Researcher: The target is a Flavobacterium toxin of the RelE/ParE family, from a type II toxin-antitoxin system. What is its site like?

Modeller: It combines a helical surface, carrying hydrophobic, polar and acidic side chains, with a strand near the N-terminus. All structures and outcomes here are computed, not measured.

Researcher: The target sequence is: MKRKHKFVITATATTDILEAFEYYEFAQSGLGIAFLQSLNLSYQSIDGSPEVYRKVFKNYRQAKLKRYPYVIVYYVKFNEIIVTRVFNTYQNPI

The starting design, an 84-residue minibinder, is: DKDSSASAPVTIEDEDNSLAFVYRKKNGEVLIWAPDSGTFEVGGITIKVDIDDDDVKLDIDGQEFEFKSKDAKDNAYKVKLKKQ

The predicted pose of the binder on its target:
């Protein structure tokens, strides 16, 4: 399925995602993939309606993952969605 | 220690906006999550994902793997590469 926007995952967000994947996958084989699936569903929701999510600072918006205590922080630039963080809200309350 | 620099790729083809996540272990296991076809560069390796209605083909640095689409659970693929 093609997205409407080009998703750019920053180096910081990539590290965030890797750490989350490792946490779940080491807890139980297959949970890391389940986390990635939830992340992708959130990406699809953001792509469909990027401006419905709450702004938290300047142009930055956040979207919560379903079933996981993580948020995606992103902004929209032209036809791009720039994902800057994917972090645990339980250990990093905003 | 896992491959001490394992990273998730975000390589977007010009027209396709493809995303993938690649996790490589030192034992040669590679987990690839890719909902769409694309060519991705991760940690010095090139991964091609070709998803058809019936088949999924992966090319990881010249090593080829093939899956039936019915066997590709959640767009995730687990393969084992030889260590270098």
């Amino acid at each position: 399925m093609k997205r409407k926007h080009k998703f750019v995952i920053t180096a910081t967000a990539t590290t965030d995602i890797l750490e989350a994947f490792e946490y779940y996958e080491f807890a139980q084989s297959g949970l890391g993939i389940a986390f990635l699936q939830s992340l992708n569903l959130s990406y699809q929701s953001i792509d469909g309606s990027p401006e419905v999510y709450r702004k938290v600072f300047k142009n930055y918006r956040q979207a919560k993952l379903k079933r996981y205590p993580y948020v995606i922080v992103y902004y929209v630039k032209f036809n791009e969605i720039i994902v800057t963080r994917v972090f645990n809200t339980y250990q990093n309350p905003i | 220690d896992k491959d001490s620099s394992a990273s998730a790729p975000v390589t977007i083809e010009d027209e396709d906006n493809s995303l993938a996540f690649v996790y490589r272990k030192k034992n040669g296991e590679v987990l690839i999550w890719a909902p769409d076809s694309g060519t991705f560069e991760v940690g010095g390796i090139t991964i091609k994902v070709d998803i058809d209605d019936d088949d999924v083909k992966l090319d990881i640095d010249g090593q080829e793997f093939e899956f039936k689409s019915k066997d590709a659970k959640d767009n995730a693929y687990k393969v084992k590469l030889k260590k270098q």

Each variant faces the baseline, the best design so far. Do valine 10 to leucine, leucine 31 to phenylalanine and aspartate 74 to asparagine make a better predicted binder?

Modeller: No, a worse one. Binder Leu10 trades target Ile9 for Ile17, Leu39 and Tyr43, binder Phe31 adds target Ile33, and binder Asn74 hydrogen-bonds to target Gln37. However, binder Leu19 loses target Phe7, so the added bulk may disturb neighbouring packing.

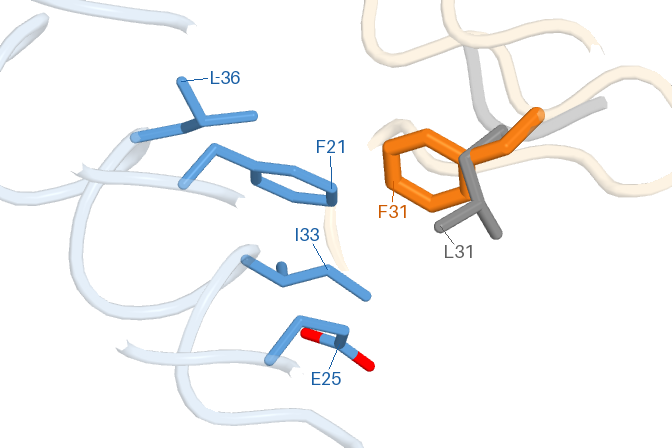
Leucine 31 (gray) to phenylalanine (orange), with target Phe21 and Ile33 (blue). Only one of the repeated predictions is pictured each time, with dashes for its possible hydrogen bonds; the description keeps to bonds found in a majority of the models.

Researcher: Is the variant with valine 10 to alanine, isoleucine 12 to serine and asparagine 17 to glycine an improvement?

Modeller: No, it's predicted to be on par. Binder positions 10 and 12 let go of target Lys6, Phe7 and Ile9, while binder Gly17 makes a backbone hydrogen bond to target Arg3. The lost packing seems dispensable or compensated.

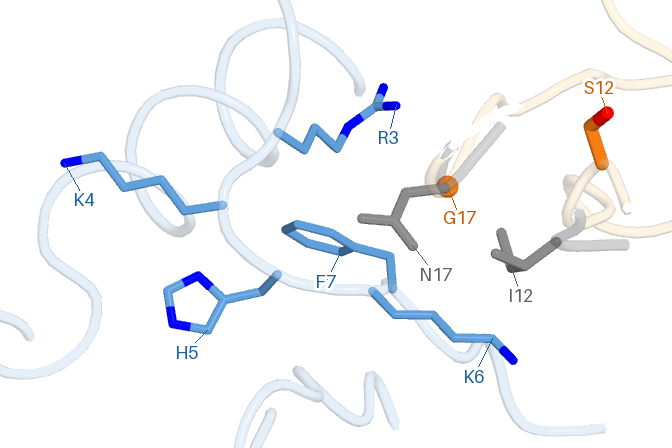
Asparagine 17 to glycine and isoleucine 12 to serine, with target Arg3 through Phe7.

Researcher: Would you expect proline 9 to tyrosine, arginine 24 to methionine and lysine 78 to arginine to loosen the binder's hold?

Modeller: No, they tighten the predicted hold, giving a new baseline. Binder Arg78 gains a salt bridge to target Glu25, perhaps through arginine's longer reach. Binder Tyr9 grazes target Thr14, and binder Met24 makes no lasting contact. No swap alone can be credited.

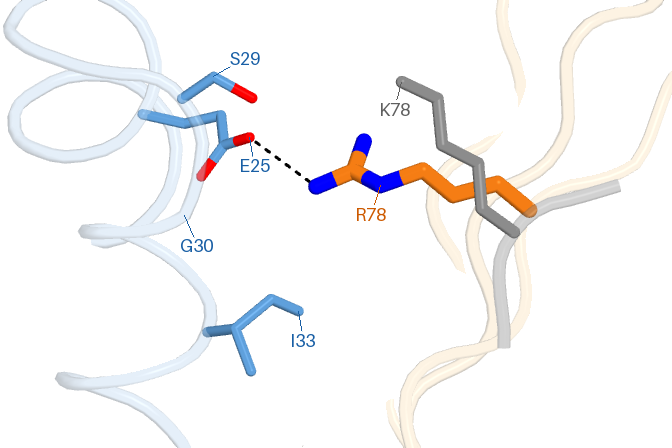
Lysine 78 to arginine, with target Glu25 and Ile33.

Researcher: Does phenylalanine 21 to leucine improve predicted binding?

Modeller: No, it worsens it. The smaller side chain keeps target Phe21 and Leu36 but loses Ile17 and Leu18, and neighbouring contacts rearrange. In this baseline, leucine apparently covers that hydrophobic patch less fully.

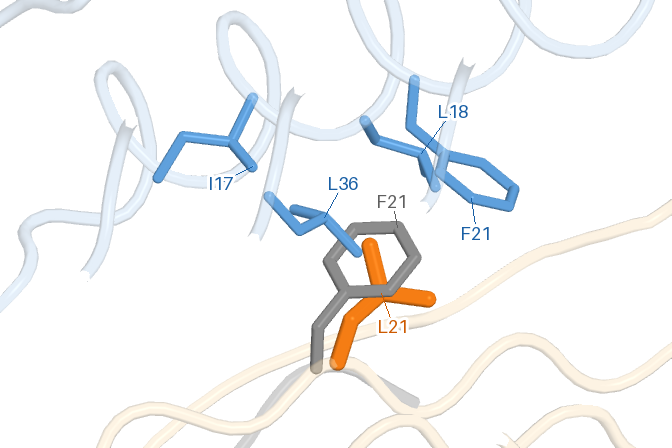
Phenylalanine 21 to leucine, with target Ile17, Leu18, Phe21 and Leu36.

Researcher: Is asparagine 17 to arginine an improvement over the baseline?

Modeller: No, predicted binding is comparable. The backbone hydrogen bond to target Arg3, which needs no particular side chain, persists, while packing moves from target Lys6 to Arg3 and His5.

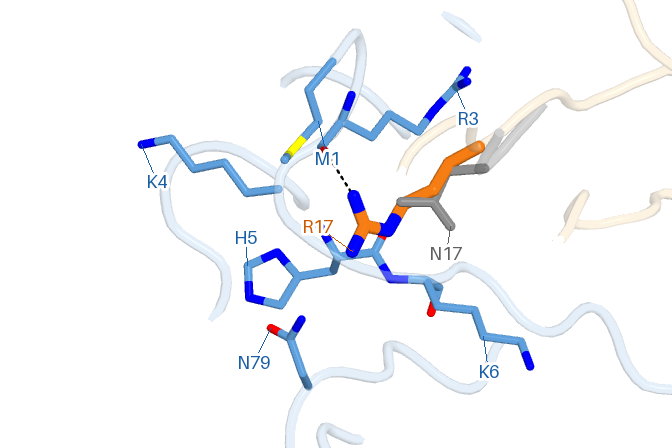
Asparagine 17 to arginine, with target Arg3, His5 and Lys6.

Researcher: Would you expect valine 10 to alanine, leucine 19 to proline and leucine 31 to arginine to loosen the hold?

Modeller: Yes, drastically in the prediction, which finds no reliable placement. Binder Leu19 previously rested against target Arg3, Phe7 and Tyr43, and binder Leu31 against target Phe21 and Ile33. Proline may disrupt the strand, and arginine may bring charge onto a hydrophobic surface.

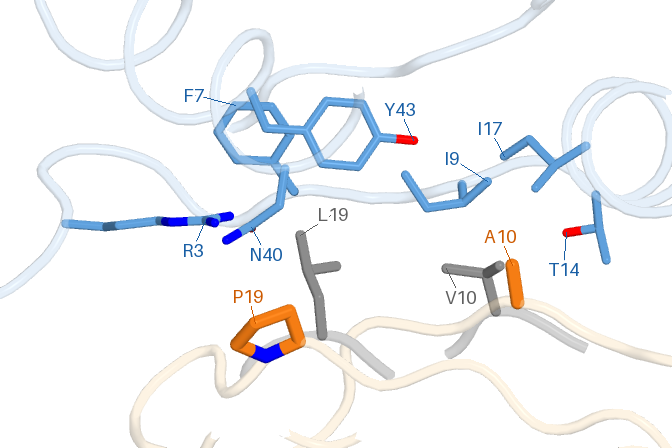
Leucine 19 to proline and valine 10 to alanine, with target Phe7, Ile9 and Tyr43.

Researcher: Do aspartate 14 to glutamate, leucine 19 to glycine and alanine 76 to leucine make a better predicted binder?

Modeller: No, a far worse one, which docks differently. Binder Gly19 only brushes target Asn40, binder Leu76 meets target Phe21 instead of Ile33, and binder Glu14 reaches target Met1. Losing side chain 19 plausibly removes an anchor.

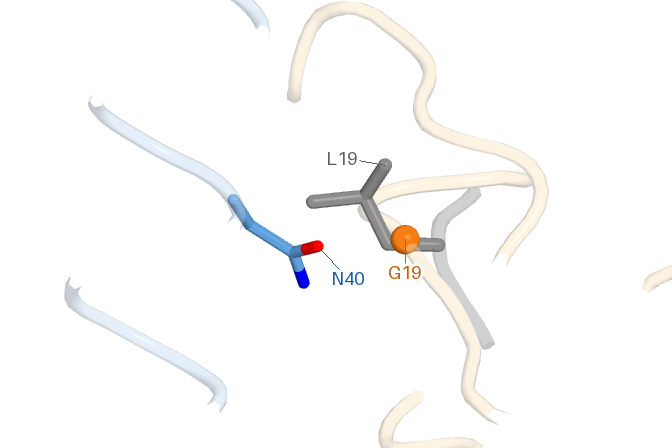
Leucine 19 to glycine, with target Asn40 and the old binder overlaid on the new pose.

Researcher: Is the variant with serine 7 to alanine, threonine 11 to glutamine and leucine 19 to tyrosine an improvement?

Modeller: Yes, a predicted improvement, and it becomes the baseline. Binder Tyr19 lies against target Phe7 and Ile9 and hydrogen-bonds to their backbone, which leucine's side chain cannot do. The binder shifts, its Tyr9 meeting target Ile9 and Ile17 and hydrogen-bonding to Tyr43. Binder Ala7 and Gln11 make only glancing contacts, though their contribution isn't separable.

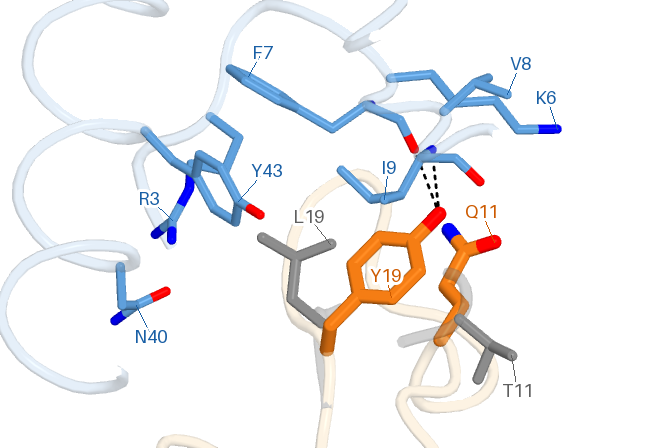
Leucine 19 to tyrosine and threonine 11 to glutamine, with target Lys6, Phe7 and Ile9.

Researcher: Would you expect aspartate 1 to glycine, alanine 8 to aspartate and aspartate 36 to glutamate to weaken the grip?

Modeller: Yes, the modelled grip weakens greatly. The binder shifts, and its Tyr9 loses those new contacts. Binder Gly1 and Glu36 have no stable partners, while binder Asp8 puts a charge beside target Leu18. That may be unfavorable, but the cause is unclear.

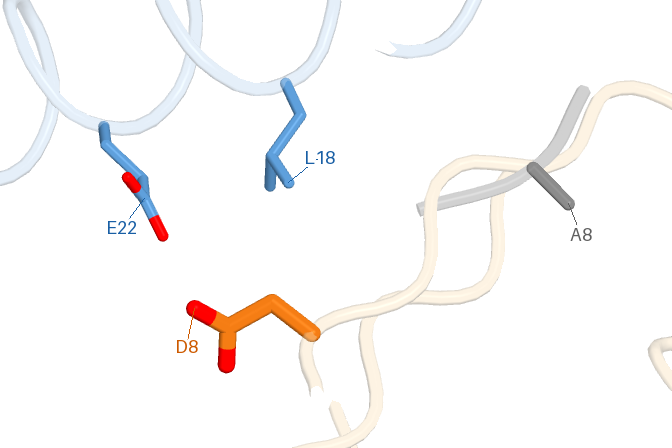
Alanine 8 to aspartate, with target Leu18 and Glu22 and the old binder overlaid on the new pose.

Researcher: Do lysine 2 to arginine, tyrosine 9 to tryptophan and phenylalanine 21 to tyrosine improve predicted binding?

Modeller: No, it's far worse, with no dependable docking. Tryptophan lacks the hydroxyl that probably links binder Tyr9 to target Tyr43, and binder Tyr21 adds one where phenylalanine met hydrophobic target Leu18, Phe21 and Leu36. Either could hurt; binder Lys2 had no lasting contact to lose.

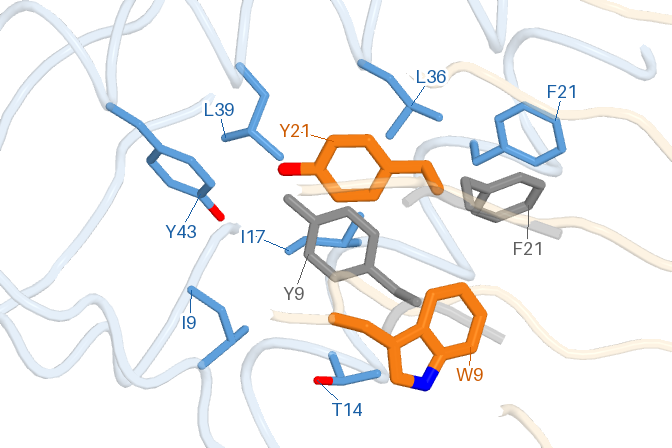
Phenylalanine 21 to tyrosine and tyrosine 9 to tryptophan, with target Ile17, Phe21, Leu36 and Tyr43.

Researcher: Is serine 4 to lysine an improvement?

Modeller: Yes, predicted binding improves, and the swap is kept. This previously unengaged loop position now forms a salt bridge with target Glu22, the likely reason. Binder Tyr23 also settles against target Phe21 and Glu22, although binder Asp16 loses target Lys6 and Phe7.

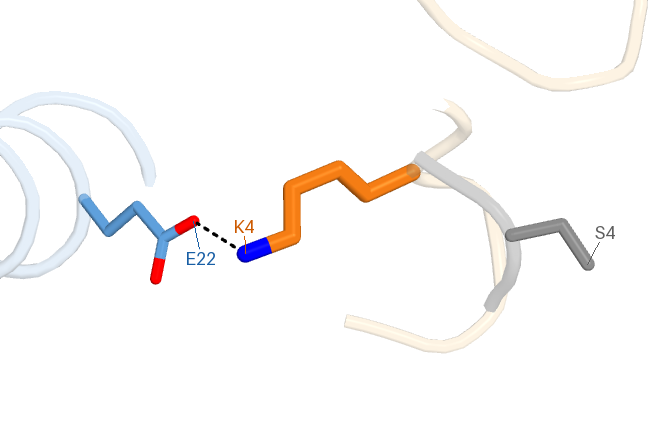
Serine 4 to lysine, with target Glu22 and the old binder overlaid on the new pose.

Researcher: Would you expect glutamine 11 to leucine, asparagine 17 to alanine and tyrosine 19 to methionine to loosen the hold?

Modeller: Yes, the predicted hold loosens sharply. Binder Met19 contacts target Leu39 and Tyr43, giving up tyrosine's bonds to the target backbone. The binder shifts, losing its Lys4 salt bridge and Tyr9 hydrogen bond, which suggests its Tyr19 helps align the interface.

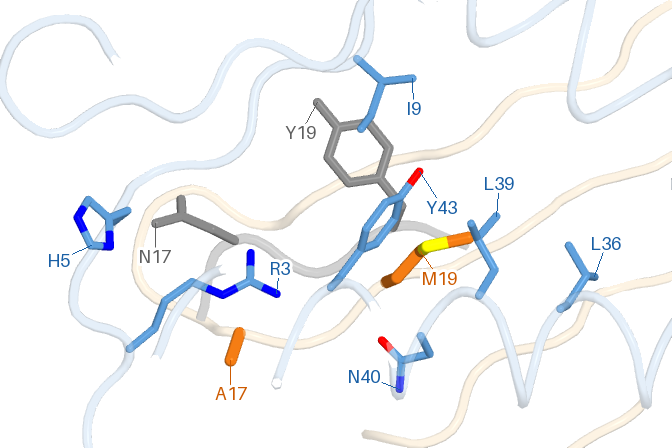
Tyrosine 19 to methionine and asparagine 17 to alanine, with target Arg3, Leu39 and Tyr43.

Researcher: Do tyrosine 19 to isoleucine, leucine 31 to isoleucine and asparagine 75 to histidine make a better predicted binder?

Modeller: No, a worse one. Binder Ile19 touches target Arg3 and Tyr43 but cannot replace tyrosine's hydrogen bonds. Binder Ile31 loses target Ile33, and binder His75 loses target Gln37, so the cost may be shared.

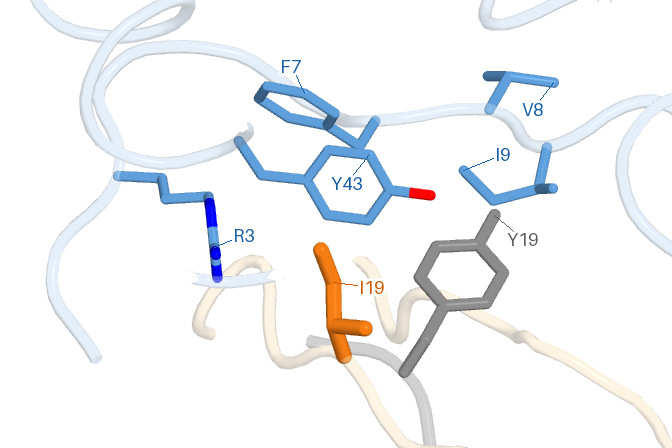
Tyrosine 19 to isoleucine, with target Arg3, Phe7, Ile9 and Tyr43.

Researcher: Is aspartate 52 to lysine an improvement?

Modeller: No, it's predicted to be on par. Neither side chain engages the target from this loop, suggesting that added positive charge needs a partner to help.

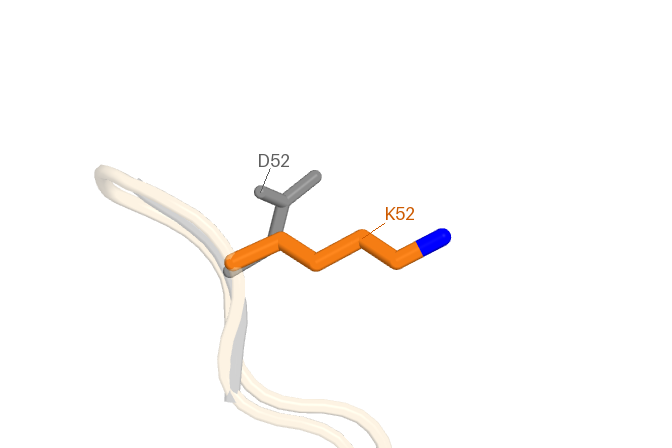
Aspartate 52 to lysine, with no target residue near enough to draw.

Researcher: Would you expect serine 5 to lysine, alanine 8 to tryptophan and phenylalanine 21 to leucine to loosen the hold?

Modeller: No, the predicted hold tightens, and all three join the baseline. Unlike before, binder Leu21 retains target Leu18 alongside Phe21 and Leu36. Binder Tyr9 gains target Leu18, which binder Trp8 merely skims, and binder Lys5 has no steady partner. Leucine's effect seems to depend on its surroundings, but these contacts don't fully explain the gain.

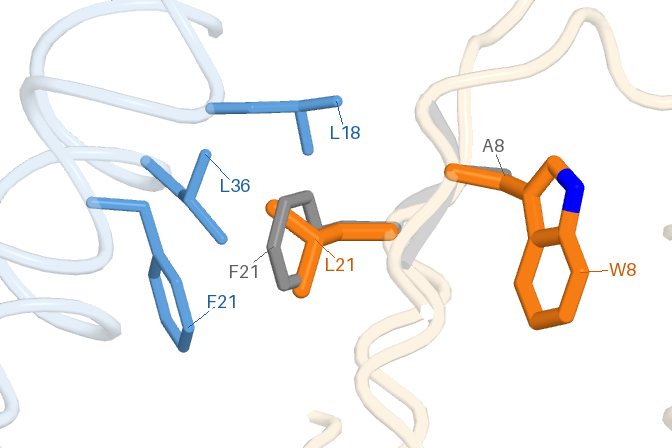
Phenylalanine 21 to leucine and alanine 8 to tryptophan, with target Leu18, Phe21 and Leu36.

Researcher: Do asparagine 17 to glycine, serine 18 to asparagine and tryptophan 33 to phenylalanine improve predicted binding?

Modeller: No, it's much worse, and no trustworthy complex emerges. Binder Trp33 spanned target Ile33, Leu36, Gln37 and Asn40, a helical stretch that a smaller ring may not cover. The two loop swaps near target Arg3 could also contribute.

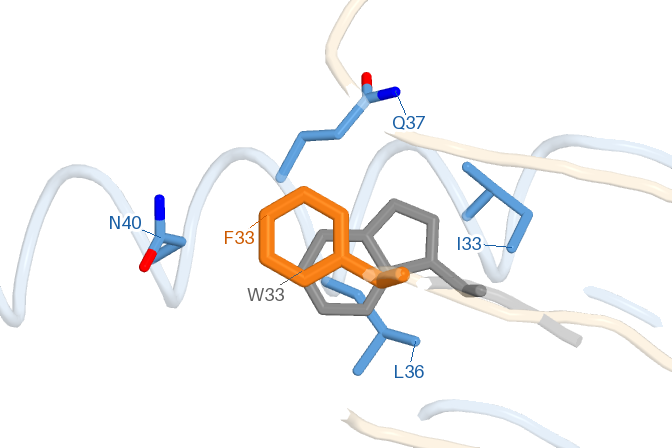
Tryptophan 33 to phenylalanine, with target Ile33, Leu36, Gln37 and Asn40.

Researcher: Is asparagine 17 to leucine an improvement?

Modeller: No, predicted binding is about level, so the baseline stays. Binder Leu17 exchanges a backbone hydrogen bond for packing against target Arg3, Phe7 and Asp47, while binder Asp74 loses target Gln37. These changes may cancel.

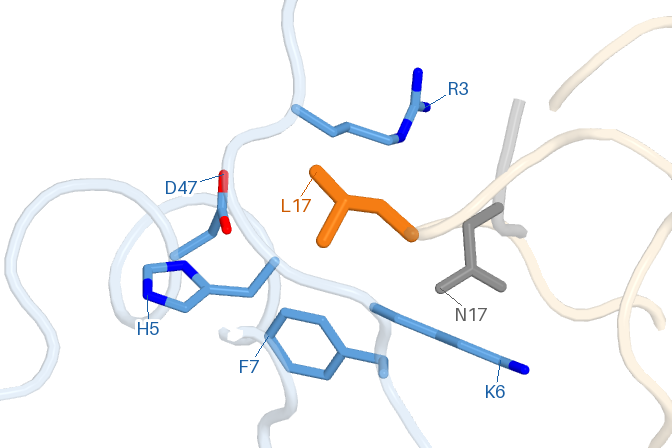
Asparagine 17 to leucine, with target Arg3, Phe7 and Asp47.

Researcher: Which design is best overall?

Modeller: The one carrying Lys4, Lys5, Ala7, Trp8, Tyr9, Gln11, Tyr19, Leu21, Met24 and Arg78. It is predicted to bind far better than the start, with a confidently modelled interface.

Its sequence is: DKDKKAAWYVQIEDEDNSYALVYMKKNGEVLIWAPDSGTFEVGGITIKVDIDDDDVKLDIDGQEFEFKSKDAKDNAYRVKLKKQ

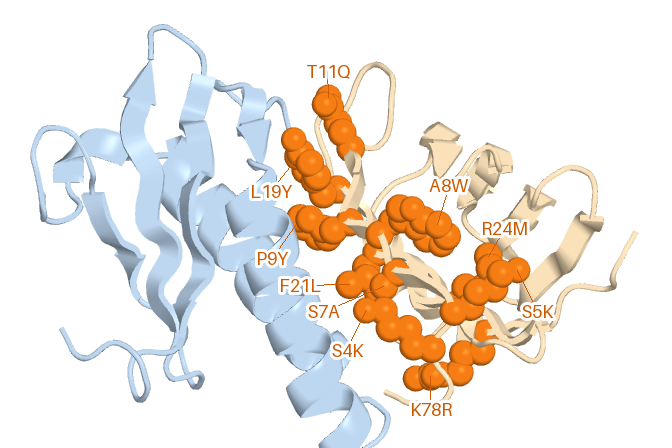
The final complex, with the target pale blue, the binder pale orange and side chains changed from the start as orange spheres.

Researcher: What does this target want from a binder?

Modeller: The predictions favor two binder tyrosines that both pack and hydrogen-bond: Tyr19 to the backbone of target Phe7 and Ile9, and Tyr9 to target Tyr43. They favor hydrophobic cover for target Leu18, Phe21, Ile33 and Leu36, supplied by binder Tyr23, Leu31, the broad Trp33 and, depending on context, leucine or phenylalanine at 21. They also favor positive charges facing acids, pairing binder Lys4 with target Glu22 and binder Arg78 with target Glu25. Binder position 17 is tolerant.

They disfavor variants that replace Tyr9 or Tyr19, put glycine or proline at 19, shrink Trp33, or bring charge or a hydroxyl toward the hydrophobic patch at binder positions 8, 21 or 31. Those warnings come from combined swaps, so each remains an inference.